# Nanobody mutations at the surface of a bacterial hemin receptor

The target is a bacterial hemin receptor, or possibly one domain of it. The binder, a nanobody, sits on a helical site that has both nonpolar and charged side chains.

Target sequence: MTPQQTELIQQSFAKVVPIADQAAVLFYDRLFEIAPDVKPMFHDADMAEQRRKLMETLGIVVTGLSRLETVLPAASALAKRHVGYGAKDEHYPIVGSALPWTLEKGLSEAWNPELADAWTTAYGTLSGYMISEAHGAQAAE

Starting nanobody: QVQLVESGGALVQPGGSLRLSCAASGFTLSGKVLRWYRQAPGKEREWVAGMMDFAGYISYEDSVKGRFTISRDDARNTVYLQMNSLKPEDTAVYYCNVMDLEEYWGQGTQVTVSS

Residues are numbered sequentially along each chain, without an antibody numbering scheme. All structures and outcomes are computed, and none is confirmed by experiment. Each candidate carries mutations in the binder and is compared with the running best, initially the starting nanobody.

1. With Glu103 to Asp in CDR3, predicted binding comes out about equal to the running best. Glu103 forms a salt bridge with target Lys53 but also lies near the like-charged target Glu49. The shorter Asp makes no consistent contact, so lost attraction and relieved repulsion may cancel. Glu103 stays.

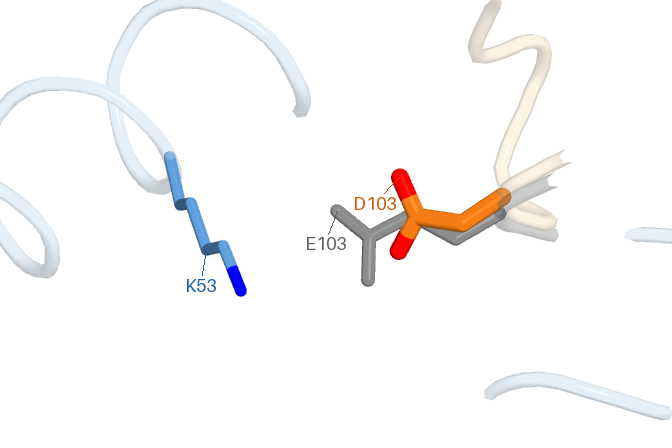
Glu103 to Asp beside target Lys53, with the old side chain gray, the new one orange and target residues blue. Each close-up shows one of several predicted models, with close polar atoms joined by dashes; the discussion ignores those that don't recur across predictions.

2. Owing to Arg35 to Gly in CDR1, the modelled complex weakens sharply. Arg35 forms a salt bridge with target Glu56, and without its side chain the binder has no reliable placement. This charge pair probably anchors the interface, and Arg35 is retained.

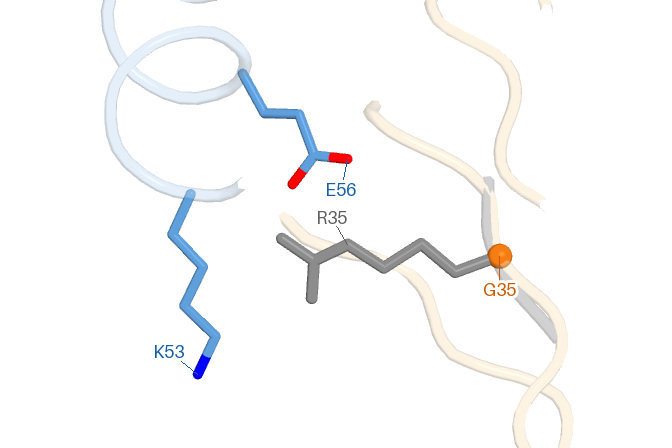
Arg35 to Gly, overlaid on the earlier pose, with target Lys53 and Glu56.

3. In terms of binding the target, Met52 to Tyr, Tyr57 to Gln and Asp100 to Glu presumably make the binder far inferior to the running best. In CDR2, Met52 and Tyr57 both lie against target Val17, and Met52 also meets target Glu56. Asp100 only grazes the target. Altered packing around Val17 may be responsible, but the candidate has no dependable pose and is dropped.

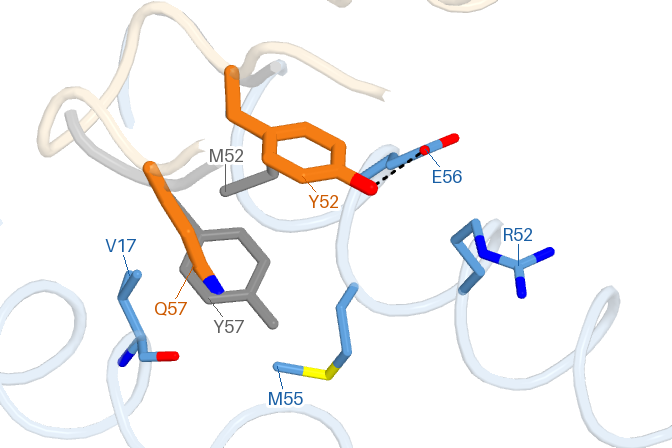
Met52 to Tyr and Tyr57 to Gln near target Val17, Arg52, Met55 and Glu56.

4. With Phe54 to Tyr, Met99 to Ser and Asp100 to Tyr in place, the binder is predicted to underperform the running best by a wide margin. Phe54 occupies a nonpolar patch of target Phe13, Ala14, Val17 and Val62, where a hydroxyl may be costly to bury. Ser would cover less of target Glu56 and Ile60 than Met99 does. The pose becomes uncertain, and none of the mutations is kept.

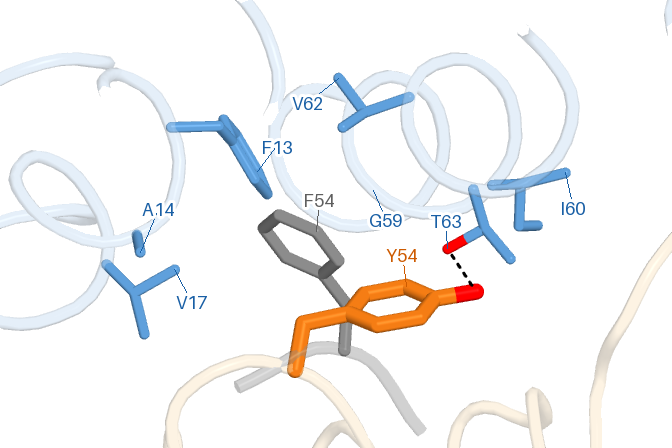
Phe54 to Tyr among target Phe13, Ala14, Val17, Ile60 and Val62.

5. Per the model, Arg35 to Tyr, Asp100 to Ile and Glu102 to Met probably impair recognition of the target severely. Asp100 and Glu102 make only marginal contact, whereas Tyr cannot replace the charge that Arg35 offers target Glu56. As in candidate 2, that loss could be enough to explain the unresolved pose. The set is discarded.

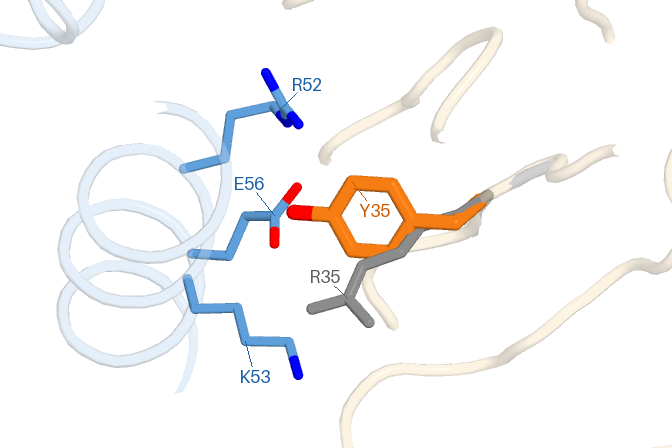
Arg35 to Tyr, overlaid on the earlier pose, with target Arg52, Lys53 and Glu56.

6. With Val33 to His, Arg35 to Tyr and Met99 to Leu, computed binding comes out much weaker than for the running best. All three original residues meet target Glu56, and Val33 and Met99 also rest on target Ile60. No trustworthy pose emerges. The missing salt bridge is again a likely cause, which leaves the other mutations hard to judge, and the running best stands.

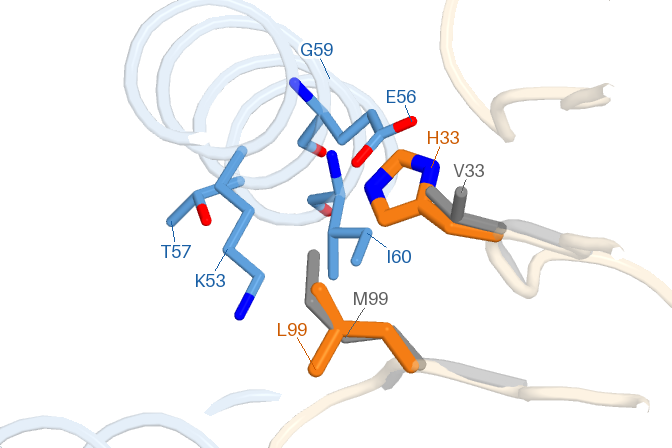
Met99 to Leu and Val33 to His, overlaid on the earlier pose, near target Glu56, Thr57 and Ile60.

7. Owing to Met99 to Trp in CDR3, the modelled complex strengthens. Trp keeps the packing against target Glu56 and Ile60 and adds a hydrogen bond to target Thr57. The indole offers both a broad nonpolar face and an NH donor, which plausibly suits this partly polar surface. This candidate becomes the running best.

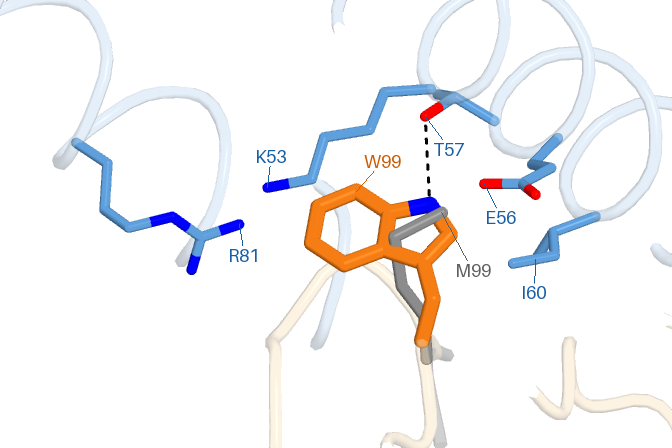
Met99 to Trp with target Lys53, Glu56, Thr57, Ile60 and Arg81.

8. In terms of binding the target, Val33 to His in CDR1 presumably makes the binder far inferior to the running best. Val33 fits against target Glu56 and Ile60, while the His variant cannot be placed with confidence. A larger, more polar ring may be hard to accommodate in this version of the binder. Val33 stays.

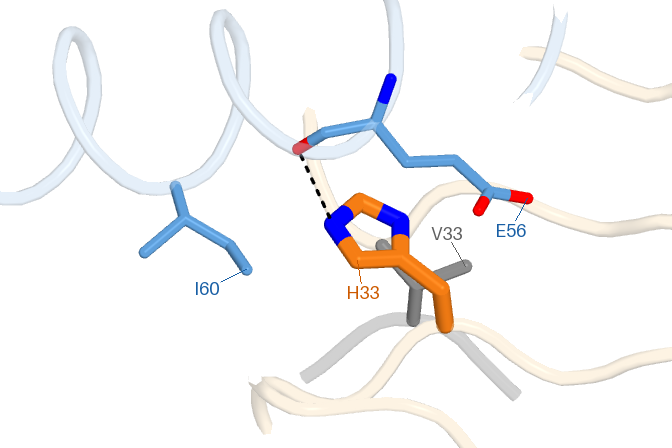
Val33 to His beside target Glu56 and Ile60.

9. With Arg35 to Tyr, Leu101 to Tyr and Glu102 to Val in place, the binder is expected to fall well short of the running best. Besides removing the salt bridge to target Glu56, the set enlarges Leu101, which nestles against target Thr57, Ile60 and Ala74. It also replaces Glu102, now resting on target Ala77. The pose is too uncertain to separate these effects, and the candidate is set aside.

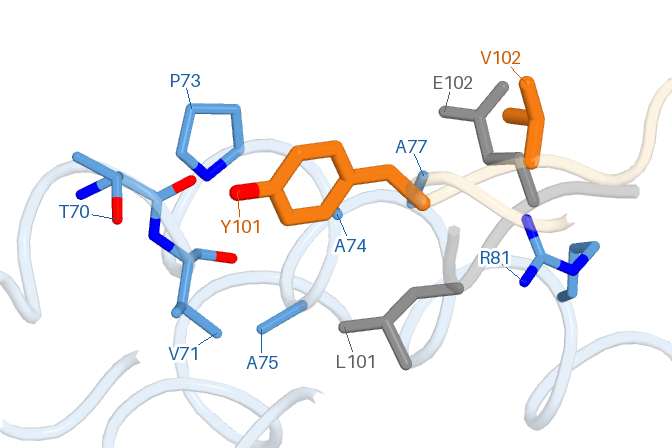
Leu101 to Tyr and Glu102 to Val, overlaid on the earlier pose, near target Ala74, Ala77 and Arg81.

10. Per the model, Phe54 to Leu, Leu101 to Phe and Glu102 to Asp probably impair recognition of the target greatly. Each mutation preserves chemical class, yet no credible pose remains. Shape may therefore matter: Leu could underfill the patch around target Phe13, and Phe could crowd target Thr57 and Ile60. None is carried forward.

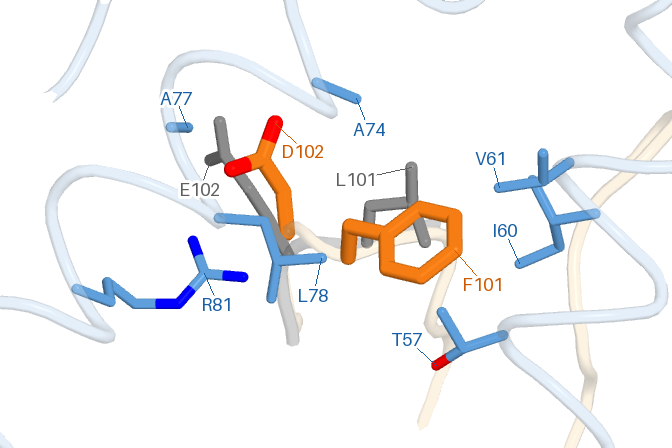
Leu101 to Phe and Glu102 to Asp, overlaid on the earlier pose, near target Thr57, Ile60, Ala74 and Ala77.

11. With Glu103 to Asp, now alongside Trp99, predicted binding comes out level with the running best. This time Asp keeps the salt bridge to target Lys53 while avoiding target Glu49. The apparently better charge arrangement brings no clear gain, so Glu103 remains.

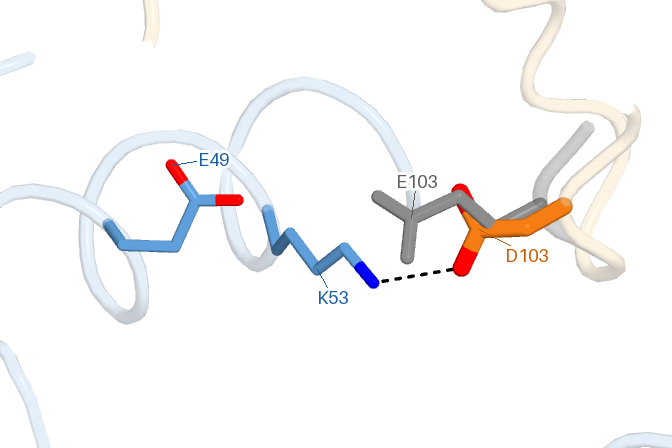
Glu103 to Asp with target Glu49 and Lys53.

12. Owing to Gly31 to Asp, Tyr57 to Trp and Glu102 to Leu, the modelled complex strengthens. Tyr57 touches target Val17 and Glu56, and Trp extends this footprint to target Phe13, Ala20 and Met55. Asp31 settles against target Thr63, Met52 gains target Ile60, and Leu102 only brushes target Ala77 and Arg81. Wider nonpolar coverage by Trp57 is a plausible cause, although it is not tested alone. All three mutations enter the running best.

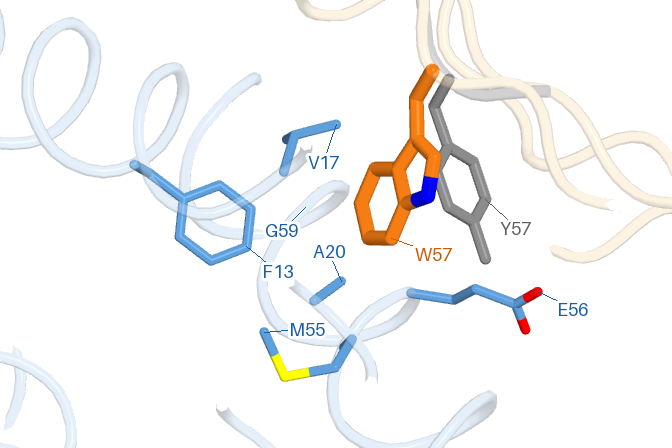
Tyr57 to Trp among target Phe13, Val17, Ala20, Met55 and Glu56.

13. In terms of binding the target, Asp31 to Tyr, Met52 to Val and Leu101 to Gly presumably leave the binder far below the running best. Tyr adds bulk near target Thr63, and Val shortens the side chain that reaches target Gly59 and Ile60. Gly removes the packing of Leu101 and may loosen the backbone that hydrogen bonds to target Arg81. The placement is unreliable, and the set is not adopted.

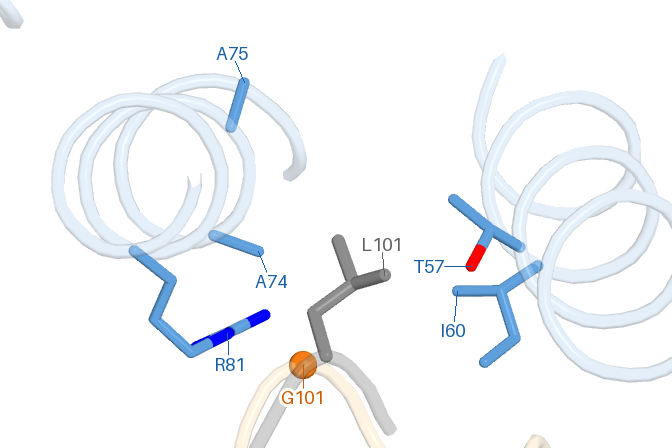
Leu101 to Gly, overlaid on the earlier pose, with target Thr57, Ile60, Ala74 and Arg81.

14. With Asp31 to Glu, Trp57 to Asn and Leu101 to Ile in place, the binder is predicted to underperform the running best substantially. Small, polar Asn is unlikely to cover target Phe13, Val17 and Met55 as Trp does, and Ile branches closer to the backbone than Leu. Either could contribute, but no firm pose shows which. The running best is unchanged.

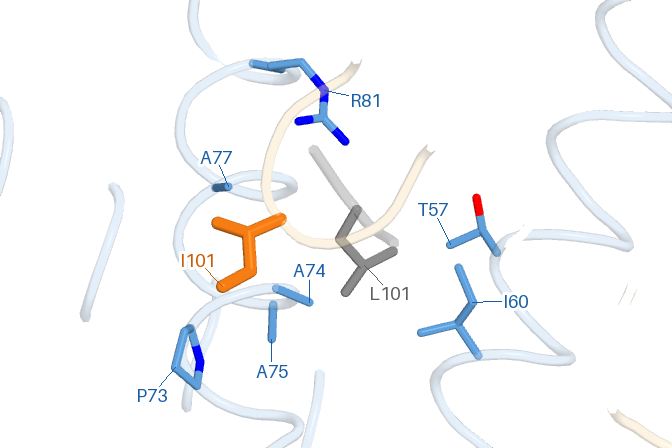
Leu101 to Ile near target Thr57, Ile60, Ala74 and Arg81.

15. Per the model, Val33 to His, Leu102 to Glu and Glu103 to Asp probably enhance recognition of the target. His33 meets target Glu56 but no longer Ile60, the restored Glu102 rests on target Ala77, and Asp103 pairs with target Lys53. Met52 and Phe54 gain target Thr63, and Trp99 gains target Lys53. Phe54 leaves target Val62, while Trp57 leaves target Ala20 and Glu56. The interface seems to resettle, but the contacts do not explain why His33 is tolerated here and not in candidate 8. This becomes the running best.

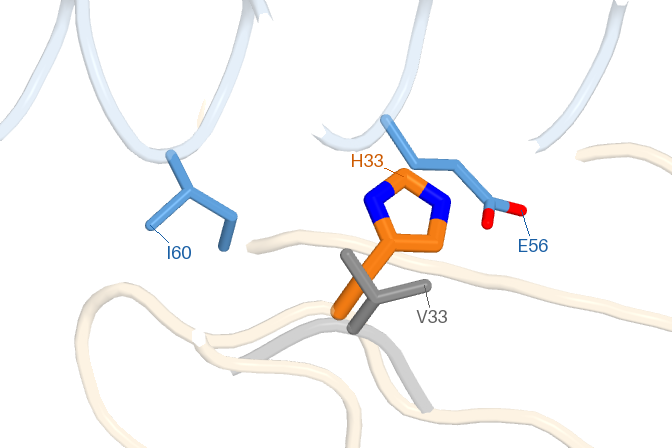
Val33 to His next to target Glu56 and Ile60.

16. With Asp31 to Gly in CDR1, computed binding comes out about the same as for the running best. Both residues only skim target Ile60 and Thr63, so this side chain appears to contribute little at this stage. Asp31 stays.

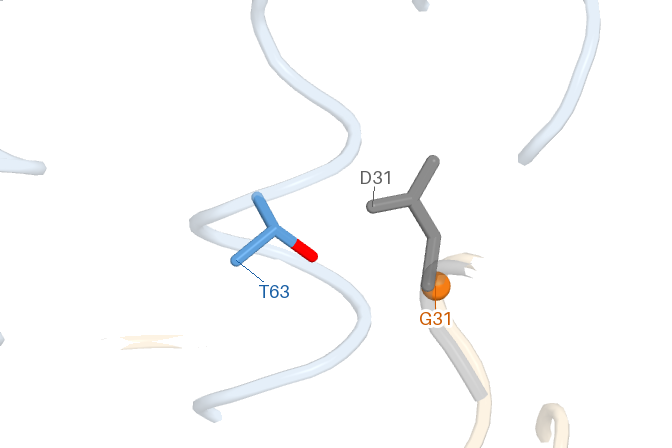
Asp31 to Gly beside target Thr63.

Candidate 15 is the best design overall, with a confidently modelled interface and far better predicted binding than the starting nanobody. It carries Gly31 to Asp, Val33 to His, Tyr57 to Trp, Met99 to Trp and Glu103 to Asp.

Final nanobody: QVQLVESGGALVQPGGSLRLSCAASGFTLSDKHLRWYRQAPGKEREWVAGMMDFAGWISYEDSVKGRFTISRDDARNTVYLQMNSLKPEDTAVYYCNVWDLEDYWGQGTQVTVSS

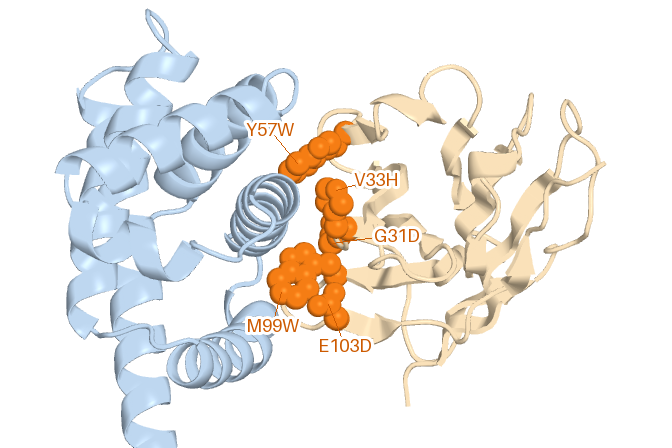
The whole final complex, with the target pale blue, the binder pale orange and side chains that differ from the start as orange spheres.

The predictions favor a positive charge opposite target Glu56, supplied by Arg35, with large nonpolar side chains around it. Trp99 covers target Ile60 and hydrogen bonds to target Thr57, and it gives the only gain traced to a single mutation. Phe54 and Trp57 cover the patch around target Phe13 and Val17, Met52 lies over target Gly59 and Ile60, and Leu101 fits against target Thr57, Ile60 and Ala74 while its backbone bonds to target Arg81. From the framework, Tyr37 and Trp47 meet target Glu49 and Arg52, respectively, though neither is varied.

The peripheral positions appear more permissive, accepting Asp or Gly at 31, Glu or Leu at 102, and either acid at 103 near target Lys53. The model most clearly disfavors removing Arg35. It also argues against replacing Met52, Phe54 or Leu101, or putting small polar residues at 57 or 99, although that evidence comes only from combined mutations. His33 is favored only in the company of the later mutations and should not be assumed to transfer alone.